# Substitutions in a nanobody designed against a putative thiol-disulfide isomerase

The target was a putative thiol-disulfide isomerase from Gammaproteobacteria.

Target sequence: MKKLILPLMVTALLAGCNETTAVNNKDFSPEQKAQIEKIASQYIIEHPEVLVKASETLQKQQMEKQVQSAKQTVVTYADQLIKDAKTPYVGPKDAKVNVIEFFDYQCMFCSKISPIVKQLEAENPDVKFIFKETPIFASRWEASKYAADMGNWIFAHKGSDLYSKYHNAVFASGKDEGKLTKQDINDIATKLGIDISKFDANNSFEGNFQLFSQLGFQGTPALIVMPTDNVTTDNVHIINGYDPQGLKDAIAEVKSNAK

Starting nanobody, numbered sequentially like the target and not by an antibody scheme: EVQLVESGGGLVQAGGSLRLFCAASGFTLSRDSLAWLRQAPGKRREWVALIFGDDDTFYADSVKDRFTISRDNAKNTVSLQMNSLKPEDTAIYFCARGEGNFFGLWGQGTQVTVSS

Predicted complex (target, then binder):
């Protein structure tokens, strides 16, 4: 009896842990919290544009999370992106800066950026431009697959210079969005002096689709600008779709930091 | 809450004109690439007109010189002026936002019917 009463009083004071728990909330009384909730609710009702701003902030945060995840994937697969000997490129093999383009010859956005990429190659002879054939329209337009396999075959057997001429000639034909035929591709290759009788189509772009999917890309063109060494999420730039100024800015930034 | 809403569809006689509007809500479209696409009954969806983030424009051959896409950043809208309409232009018209050739955000569409 005597021991139980004394511990209960001490326990009641130490069970002021309930009040210590309440102290964690004790910046405001229950009545003050109710007033704050009412004032906040009235403010939102009087200023409904706050909900629009909050929605915009949330969308920006979700987009930033997706971009950061894609950049982490670039870091994880950097060697497959920039050191695959079978992937066509122009520029120095040992360049310190890389531009990677995923594209389909029948994509009108790829056609639109193609002359800009060609100009950037000429302006940046110290940069490696890597061309990942990604015929996302292959199931819809058979010539997308054929053009991609031809491009990879030309690089493998004839090297970078003839690949670049082929690549640029296909885009310069203006035959995108379903207009390209196998005959158009054969004619272009033949005009470049390529013996197409030795051509062997073999789904040479399957690894590019795997990378495209892992990076979360859903459309072409998709471009990455990154250094060769010390790749981090902070020095990788991803350009989705047609953004020539974004591409130019990314090249300049990565070059300035790649010393 | 992020959406595109088309308006301005309806019935029009051949040779007439119609103006479609696409209003963005939940985002500002001043730098996005935007397209009008259409789907006629029993046909595949096809692109019609495109405006890039730099305001350059492209048109499908079937509508070139008859349709004009434009952007109004003050109203957060894109419009499609359709002139010299033909029965073949009858379709549901969709507004879409793209990242290259991927259009991940679509409106519900507005019906355009061109009578002979």
């Amino acid at each position: 009896m005597k021991k139980l009463i004394l511990p209960l009083m001490v326990t009641a004071l130490l069970a002021g842990c309930n009040e210590t728990t309440a102290v964690n909330n004790k910046d405001f009384s229950p009545e003050q919290k109710a007033q704050i909730e009412k004032i906040a609710s009235q403010y939102i009702i009087e200023h409904p544009e706050v909900l629009v701003k909050a929605s915009e902030t949330l969308q920006k945060q979700q987009m930033e999370k997706q971009v950061q995840s894609a950049k982490q994937t670039v870091v994880t697969y950097a060697d497959q992106l920039i050191k695959d000997a079978k992937t066509p490129y122009v520029g120095p093999k040992d360049a310190k800066v890389n531009v990677i383009e995923f594209f389909d010859y029948q994509c009108m956005f790829c056609s639109k950026i193609s002359p800009i990429v060609k100009q950037l190659e000429a302006e940046n002879p110290d940069v490696k431009f890597i061309f990942k054939e990604t015929p996302i329209f292959a199931s819809r337009w058979e010539a997308s697959k054929y053009a991609a396999d031809m491009g990879n075959w030309i690089f493998a057997h004839k090297g970078s210079d003839l690949y670049s001429k082929y690549h640029n000639a296909v885009f310069a034909s203006g035959k995108d969005e379903g207009k390209l035929t196998k005959q158009d591709i054969n004619d272009i290759a033949t005009k470049l002096g390529i013996d197409i009788s030795k051509f062997d189509a073999n789904n040479s772009f399957e690894g590019n689709f795997q990378l495209f999917s892992q990076l979360g890309f859903q459309g072409t063109p998709a471009l990455i600008v990154m250094p060769t060494d010390n790749v981090t999420t902070d020095n990788v730039h991803i350009i989705n779709g047609y953004d020539p100024q974004g591409l130019k800015d990314a090249i300049a930034e990565v070059k300035s930091n790649a010393k | 809450e992020v959406q595109l809403v088309e308006s301005g569809g309806g019935l029009v006689q051949a040779g007439g004109s119609l103006r479609l509007f696409c209003a963005a809500s939940g985002f500002t479209l001043s730098r996005d690439s935007l397209a009008w696409l259409r789907q006629a009954p029993g046909k595949r969806r096809e692109w019609v007109a495109l405006i890039f983030g730099d305001d350059d424009t492209f048109y499908a051959d079937s509508v070139k010189d008859r349709f004009t896409i434009s952007r109004d950043n003050a109203k957060n809208t894109v419009s499609l002026q359709m002139n010299s309409l033909k029965p073949e232009d009858t379709a549901i018209y969709f507004c879409a936002r793209g990242e290259g050739n991927f259009f991940g955000l679509w409106g519900q569409g507005t019906q355009v019917t061109v009578s002979s």

All structures and binding changes described here were predicted by computation, and none was measured in the laboratory.

1. D56->L + G100->R was predicted to bind far more weakly than the starting design, which remained the incumbent. In CDR2, D56 had lain against the target's K112 and formed a salt bridge with it, which leucine cannot do. In CDR3, G100 had only grazed the target's F109, T220, P221 and G241, where a long, charged arginine may not have fitted. The variant could not be placed reliably on the target, and either substitution could have been responsible.

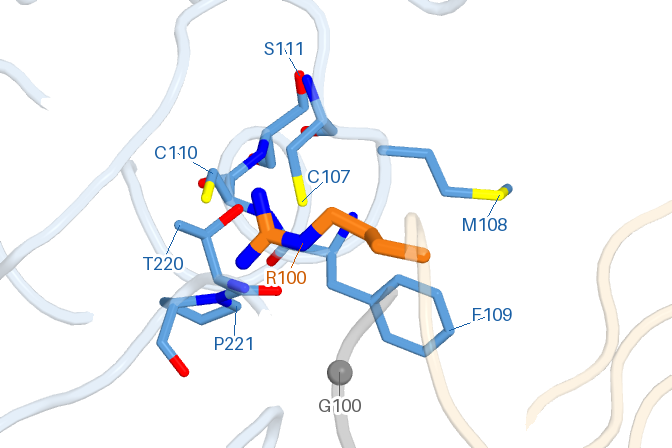
G100->R, superimposed on the incumbent's pose near target residues C107 to S111, T220 and P221, with the old side chain gray, the new one orange and the target blue. These views use one predicted model apiece and draw its polar contacts as dashes; the text follows the consensus of the predictions, so the two can differ.

2. F103->N was strongly disfavored by the calculation. This CDR3 phenylalanine had packed against the target's F109, an aromatic residue on a helix, and the model found no dependable binding mode without it. A small polar amide offers little surface to a phenyl ring, so the loss of hydrophobic packing was a likely cause.

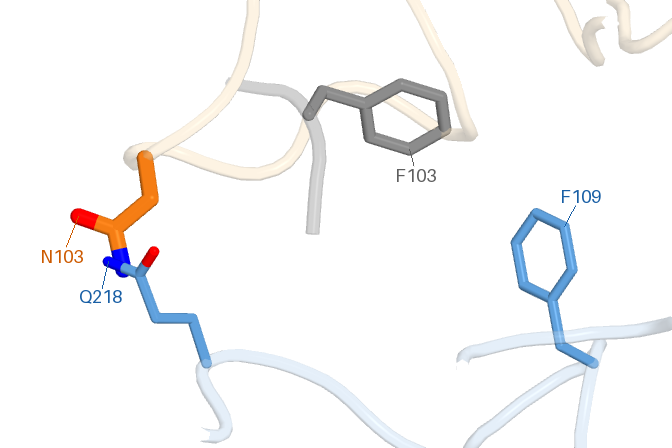
F103->N, superimposed on the incumbent's pose, with target residues F109 and Q218.

3. With F58->L + F103->I, the nanobody was predicted to bind much worse. F58 in CDR2 had rested on the target's M108, and F103 on the adjacent F109. Both replacements were hydrophobic, yet the position of the binder became uncertain. Nonpolar character alone was apparently insufficient at one or both sites.

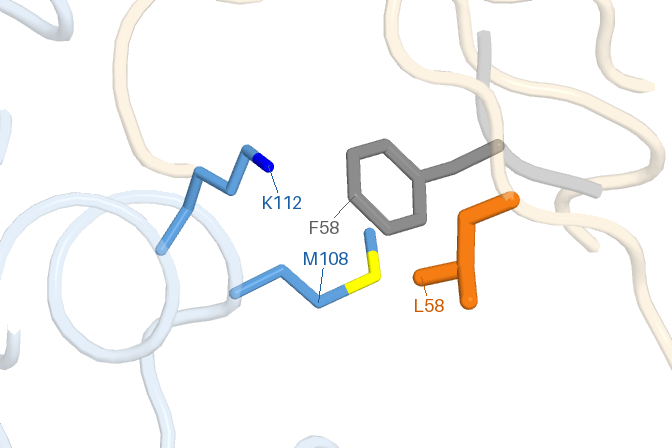
F58->L beside target residues M108 and K112.

4. S33->L + F58->W + F103->M was likewise predicted to bind far more weakly. The variant enlarged S33, a CDR1 residue at the fringe of the target's F109, put a broader ring at the M108 contact, and exchanged the ring of F103 for a flexible chain. No trustworthy complex emerged. Crowding or lost aromatic packing could have contributed, but the effects could not be separated.

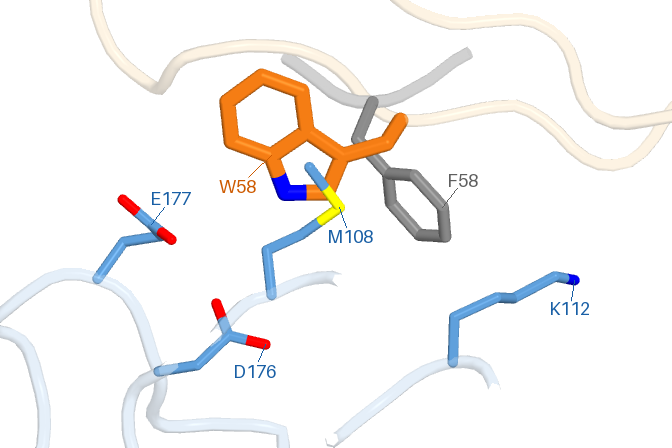
F58->W with target residues M108, K112, D176 and E177.

5. The calculation heavily disfavored S33->G + F52->V + F103->Y. F52 in CDR2 had packed against the target's F109, K112 and Y242, a span that valine is probably too short to cover. Glycine removed the side chain at 33, while tyrosine kept the ring at 103 and added a hydroxyl. With the binding mode unresolved and other substitutions present, the tolerance for that hydroxyl remained unknown.

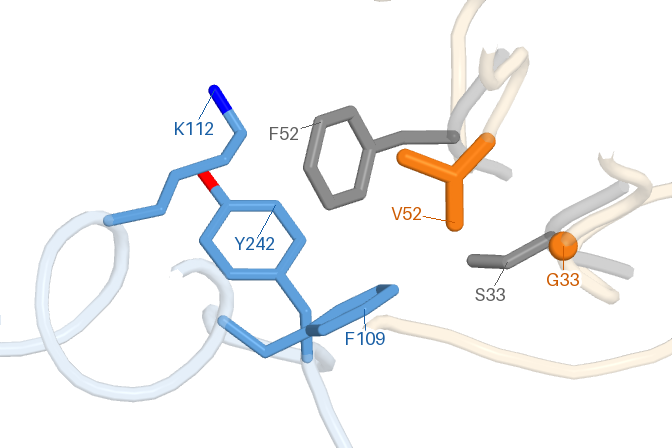
F52->V and S33->G, superimposed on the incumbent's pose, with target residues F109, K112 and Y242.

6. S33->N + F52->V was predicted to bind much worse and also gave no reliable arrangement. This time the binder's F103 was intact. The recurrence of valine in another poor variant suggested that the ring of F52 mattered, although a polar asparagine next to the target's F109 could have been harmful too.

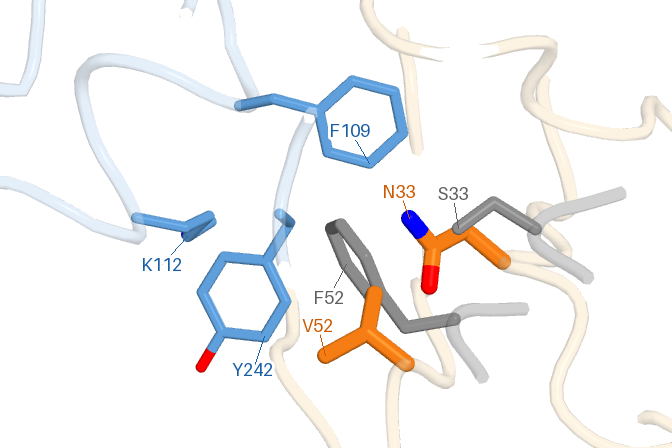
F52->V and S33->N near target residues F109, K112 and Y242.

7. For G100->W + N101->M, predicted binding was far weaker. The binder's N101 had nestled among the target's C107, F109, F137, G219 and T220, hydrogen bonding to T220 both backbone to backbone and through its side chain. Methionine could not reproduce the amide's bonding, and tryptophan added considerable bulk next door. Either might explain why the model could not settle on a complex.

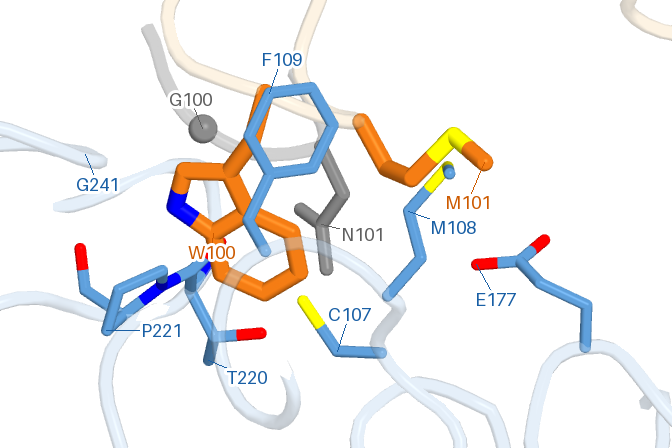
N101->M and G100->W, superimposed on the incumbent's pose, with target residues C107, M108, F109, E177, T220, P221 and G241.

8. N101->L alone was strongly disfavored by the calculation, again without a credible binding mode. Leucine is close to asparagine in size, but its side chain cannot form hydrogen bonds. The result suggested that position 101 needed a polar group, despite the hydrophobic target residues around it.

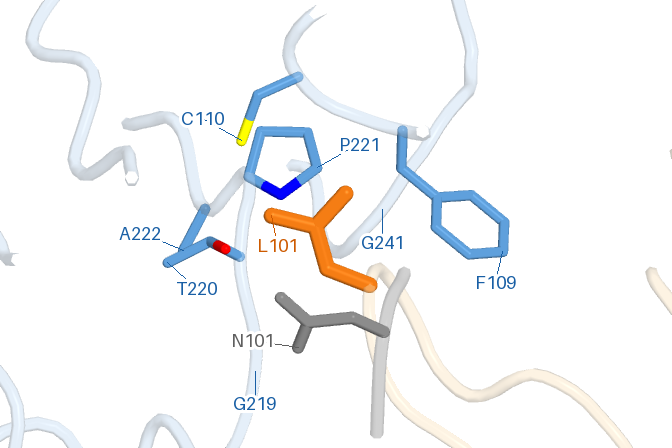
N101->L, superimposed on the incumbent's pose, with target residues F109, C110, G219 to A222 and G241.

9. G100->N + N101->H was predicted to bind more tightly and became the incumbent. H101 gave up the contacts with the target's G219 and T220, kept C107, F109 and F137, and gained packing on M108 and a hydrogen bond to E177. N100 now lay against G219. Nearby, the binder's E99 shifted from the target's N240 to G241 and Y242, forming a backbone-to-backbone hydrogen bond with the latter, while D56 lost its packing on K112. Histidine plausibly suited the site by combining a flat ring with a hydrogen-bond donor, but the gain belonged to the pair of substitutions.

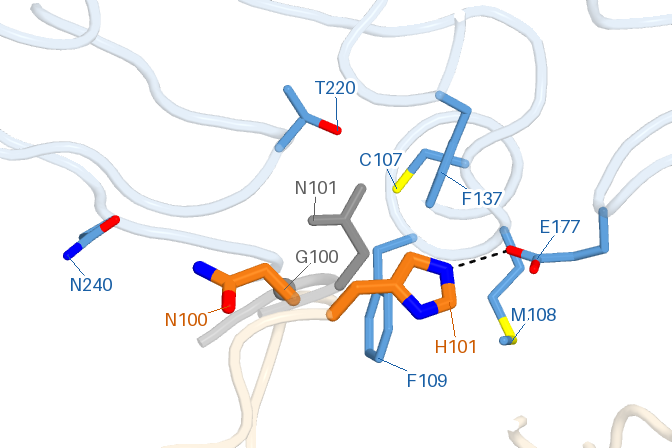
N101->H and G100->N with target residues C107, M108, F109, F137, E177, T220 and N240.

10. F52->W was predicted to bind much worse than the new incumbent. The tryptophan preserved the contacts with the target's F109, K112 and Y242 and also reached M108, so no missing contact explained the decline. Together with the valine variants, it hinted that the site fitted the size and shape of phenylalanine closely.

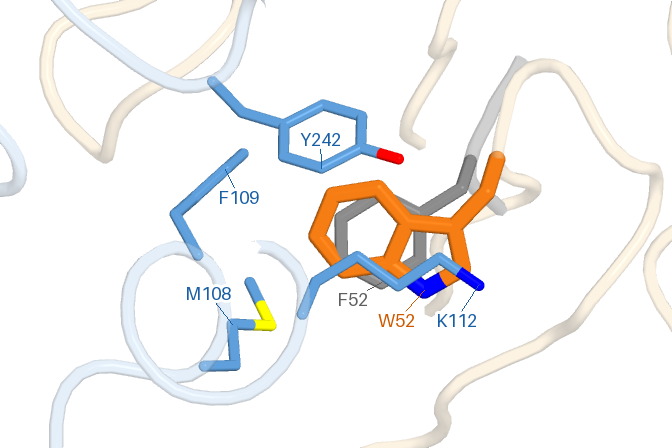
F52->W with target residues M108, F109, K112 and Y242.

11. E99->S was disfavored by a wide margin in the calculation and was not retained. Serine kept the packing on the target's G241 and Y242 and the backbone bond to Y242, and added a hydrogen bond to the backbone of N240. The binder's N100 also gained packing on T220 and a hydrogen bond to N240, and D56 again rested on K112. These additional contacts did not account for the outcome.

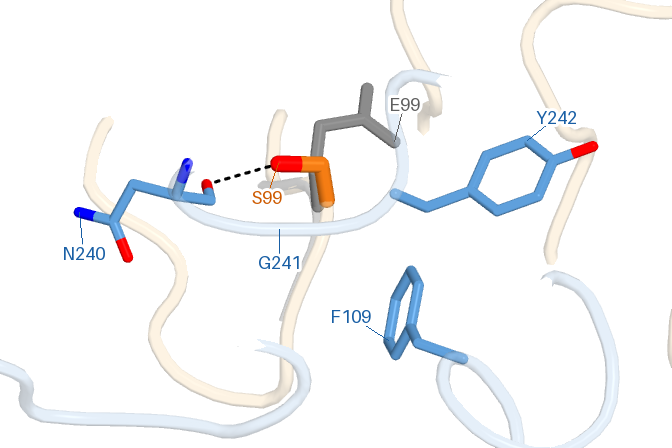
E99->S with target residues F109, N240, G241 and Y242.

12. The variant D54->V + G98->K was predicted to bind far more weakly. In the incumbent, D54 of CDR2 formed a salt bridge with the target's K112, and G98 of CDR3 just brushed F109. Valine removed the negative charge, while lysine introduced length and positive charge beside an aromatic surface. Both were plausible liabilities, but the modelled complex was too uncertain to distinguish them.

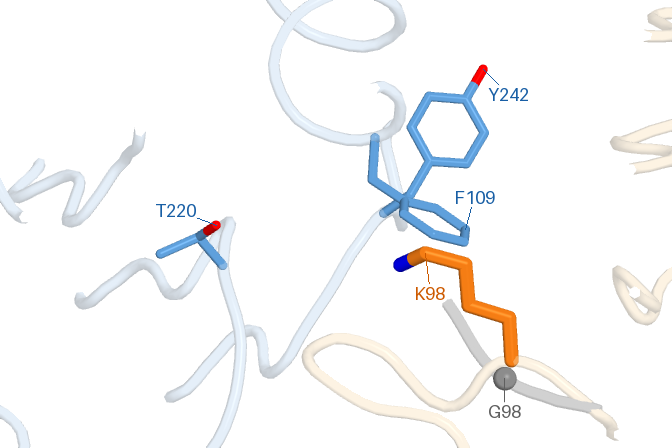
G98->K, superimposed on the incumbent's pose, with target residues F109, T220 and Y242.

13. S33->V + E99->S + H101->Y was predicted to bind better, and all three substitutions passed into the next incumbent. Where S33 had scarcely met the target's F109, V33 packed against both F109 and Y242. Y101 no longer touched C107, but kept M108, F109, F137 and the hydrogen bond to E177, and added a bond to the backbone of M108. S99 made the same contacts as in variant 11, where it had been strongly disfavored alone. Improved packing by valine or bonding by tyrosine may have outweighed its cost, or serine may have suited its new neighbors better.

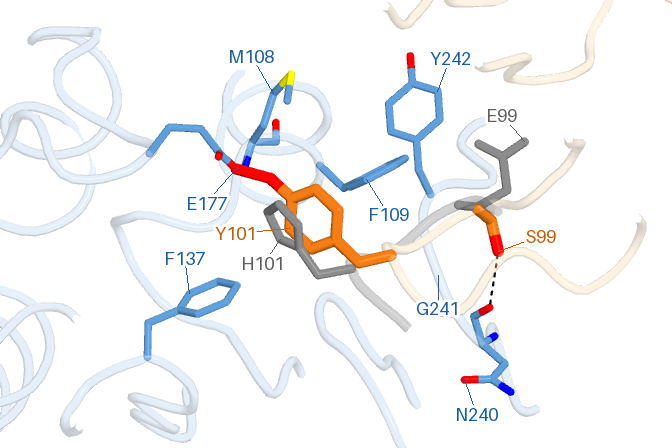
H101->Y and E99->S with target residues M108, F109, F137, E177, N240, G241 and Y242.

14. F58->R was favored by the calculation and was carried forward. Arginine packed on the target's M108, as phenylalanine had, and formed no new salt bridge. Elsewhere, the binder's R31 lost contact with Q245, and N100 with G219. The contacts left the gain unexplained, but showed that position 58 could meet M108 without an aromatic ring.

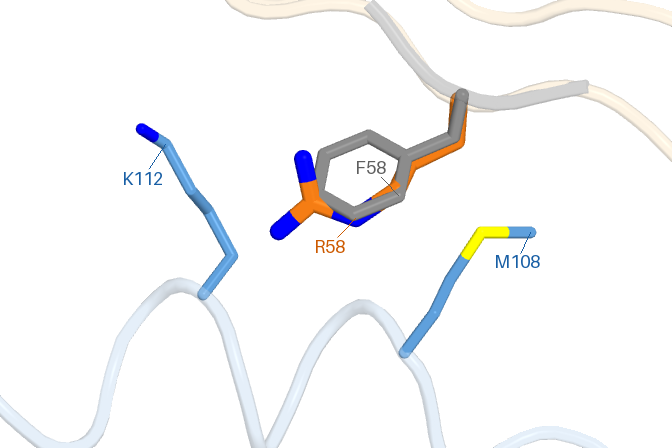
F58->R beside target residues M108 and K112.

Variant 14 was the best design overall, carrying S33->V + F58->R + E99->S + G100->N + N101->Y. It was predicted to bind far more tightly than the starting nanobody, and its interface was modelled with confidence.

Final nanobody: EVQLVESGGGLVQAGGSLRLFCAASGFTLSRDVLAWLRQAPGKRREWVALIFGDDDTRYADSVKDRFTISRDNAKNTVSLQMNSLKPEDTAIYFCARGSNYFFGLWGQGTQVTVSS

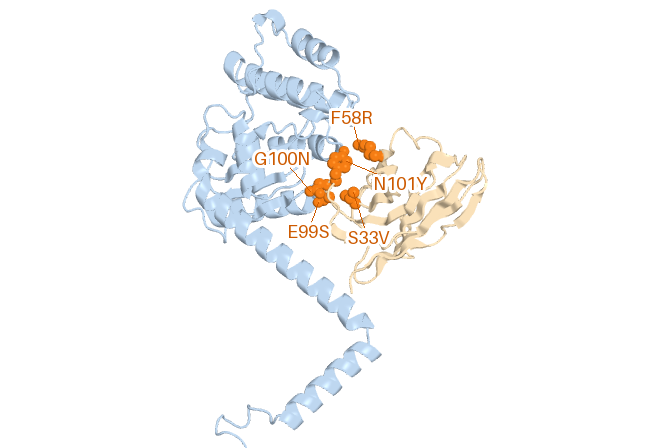
The final complex, with the target pale blue, the binder pale orange and side chains that differ from the start shown as orange spheres.

Against this target, the predictions favored close hydrophobic packing around the helical M108 and F109. In the final model, the binder's W47, L50 and R58 lay on M108, and L50, F52 and F103 on F109, while F52 and V33 covered Y242. Phenylalanine was the preferred residue at 52 and 103. Position 101 did best with a ring able to donate a hydrogen bond, with tyrosine packing on C107, M108, F109 and F137 and bonding to E177 and the backbone of M108. Polar contacts completed the interface: the binder's D54 and D56 paired with the target's K112, D61 paired with K179, W47 bonded to E177, and the backbone of residue 99 bonded to that of Y242.

The clearest changes to avoid, each strongly disfavored alone, were asparagine at 103, leucine at 101, tryptophan at 52, and serine at 99 without its accompanying substitutions. Large side chains at 98 or 100, valine at 52 and loss of the aspartates facing K112 also warranted caution, although they were tested only in combinations. Additional contacts did not by themselves bring tighter predicted binding.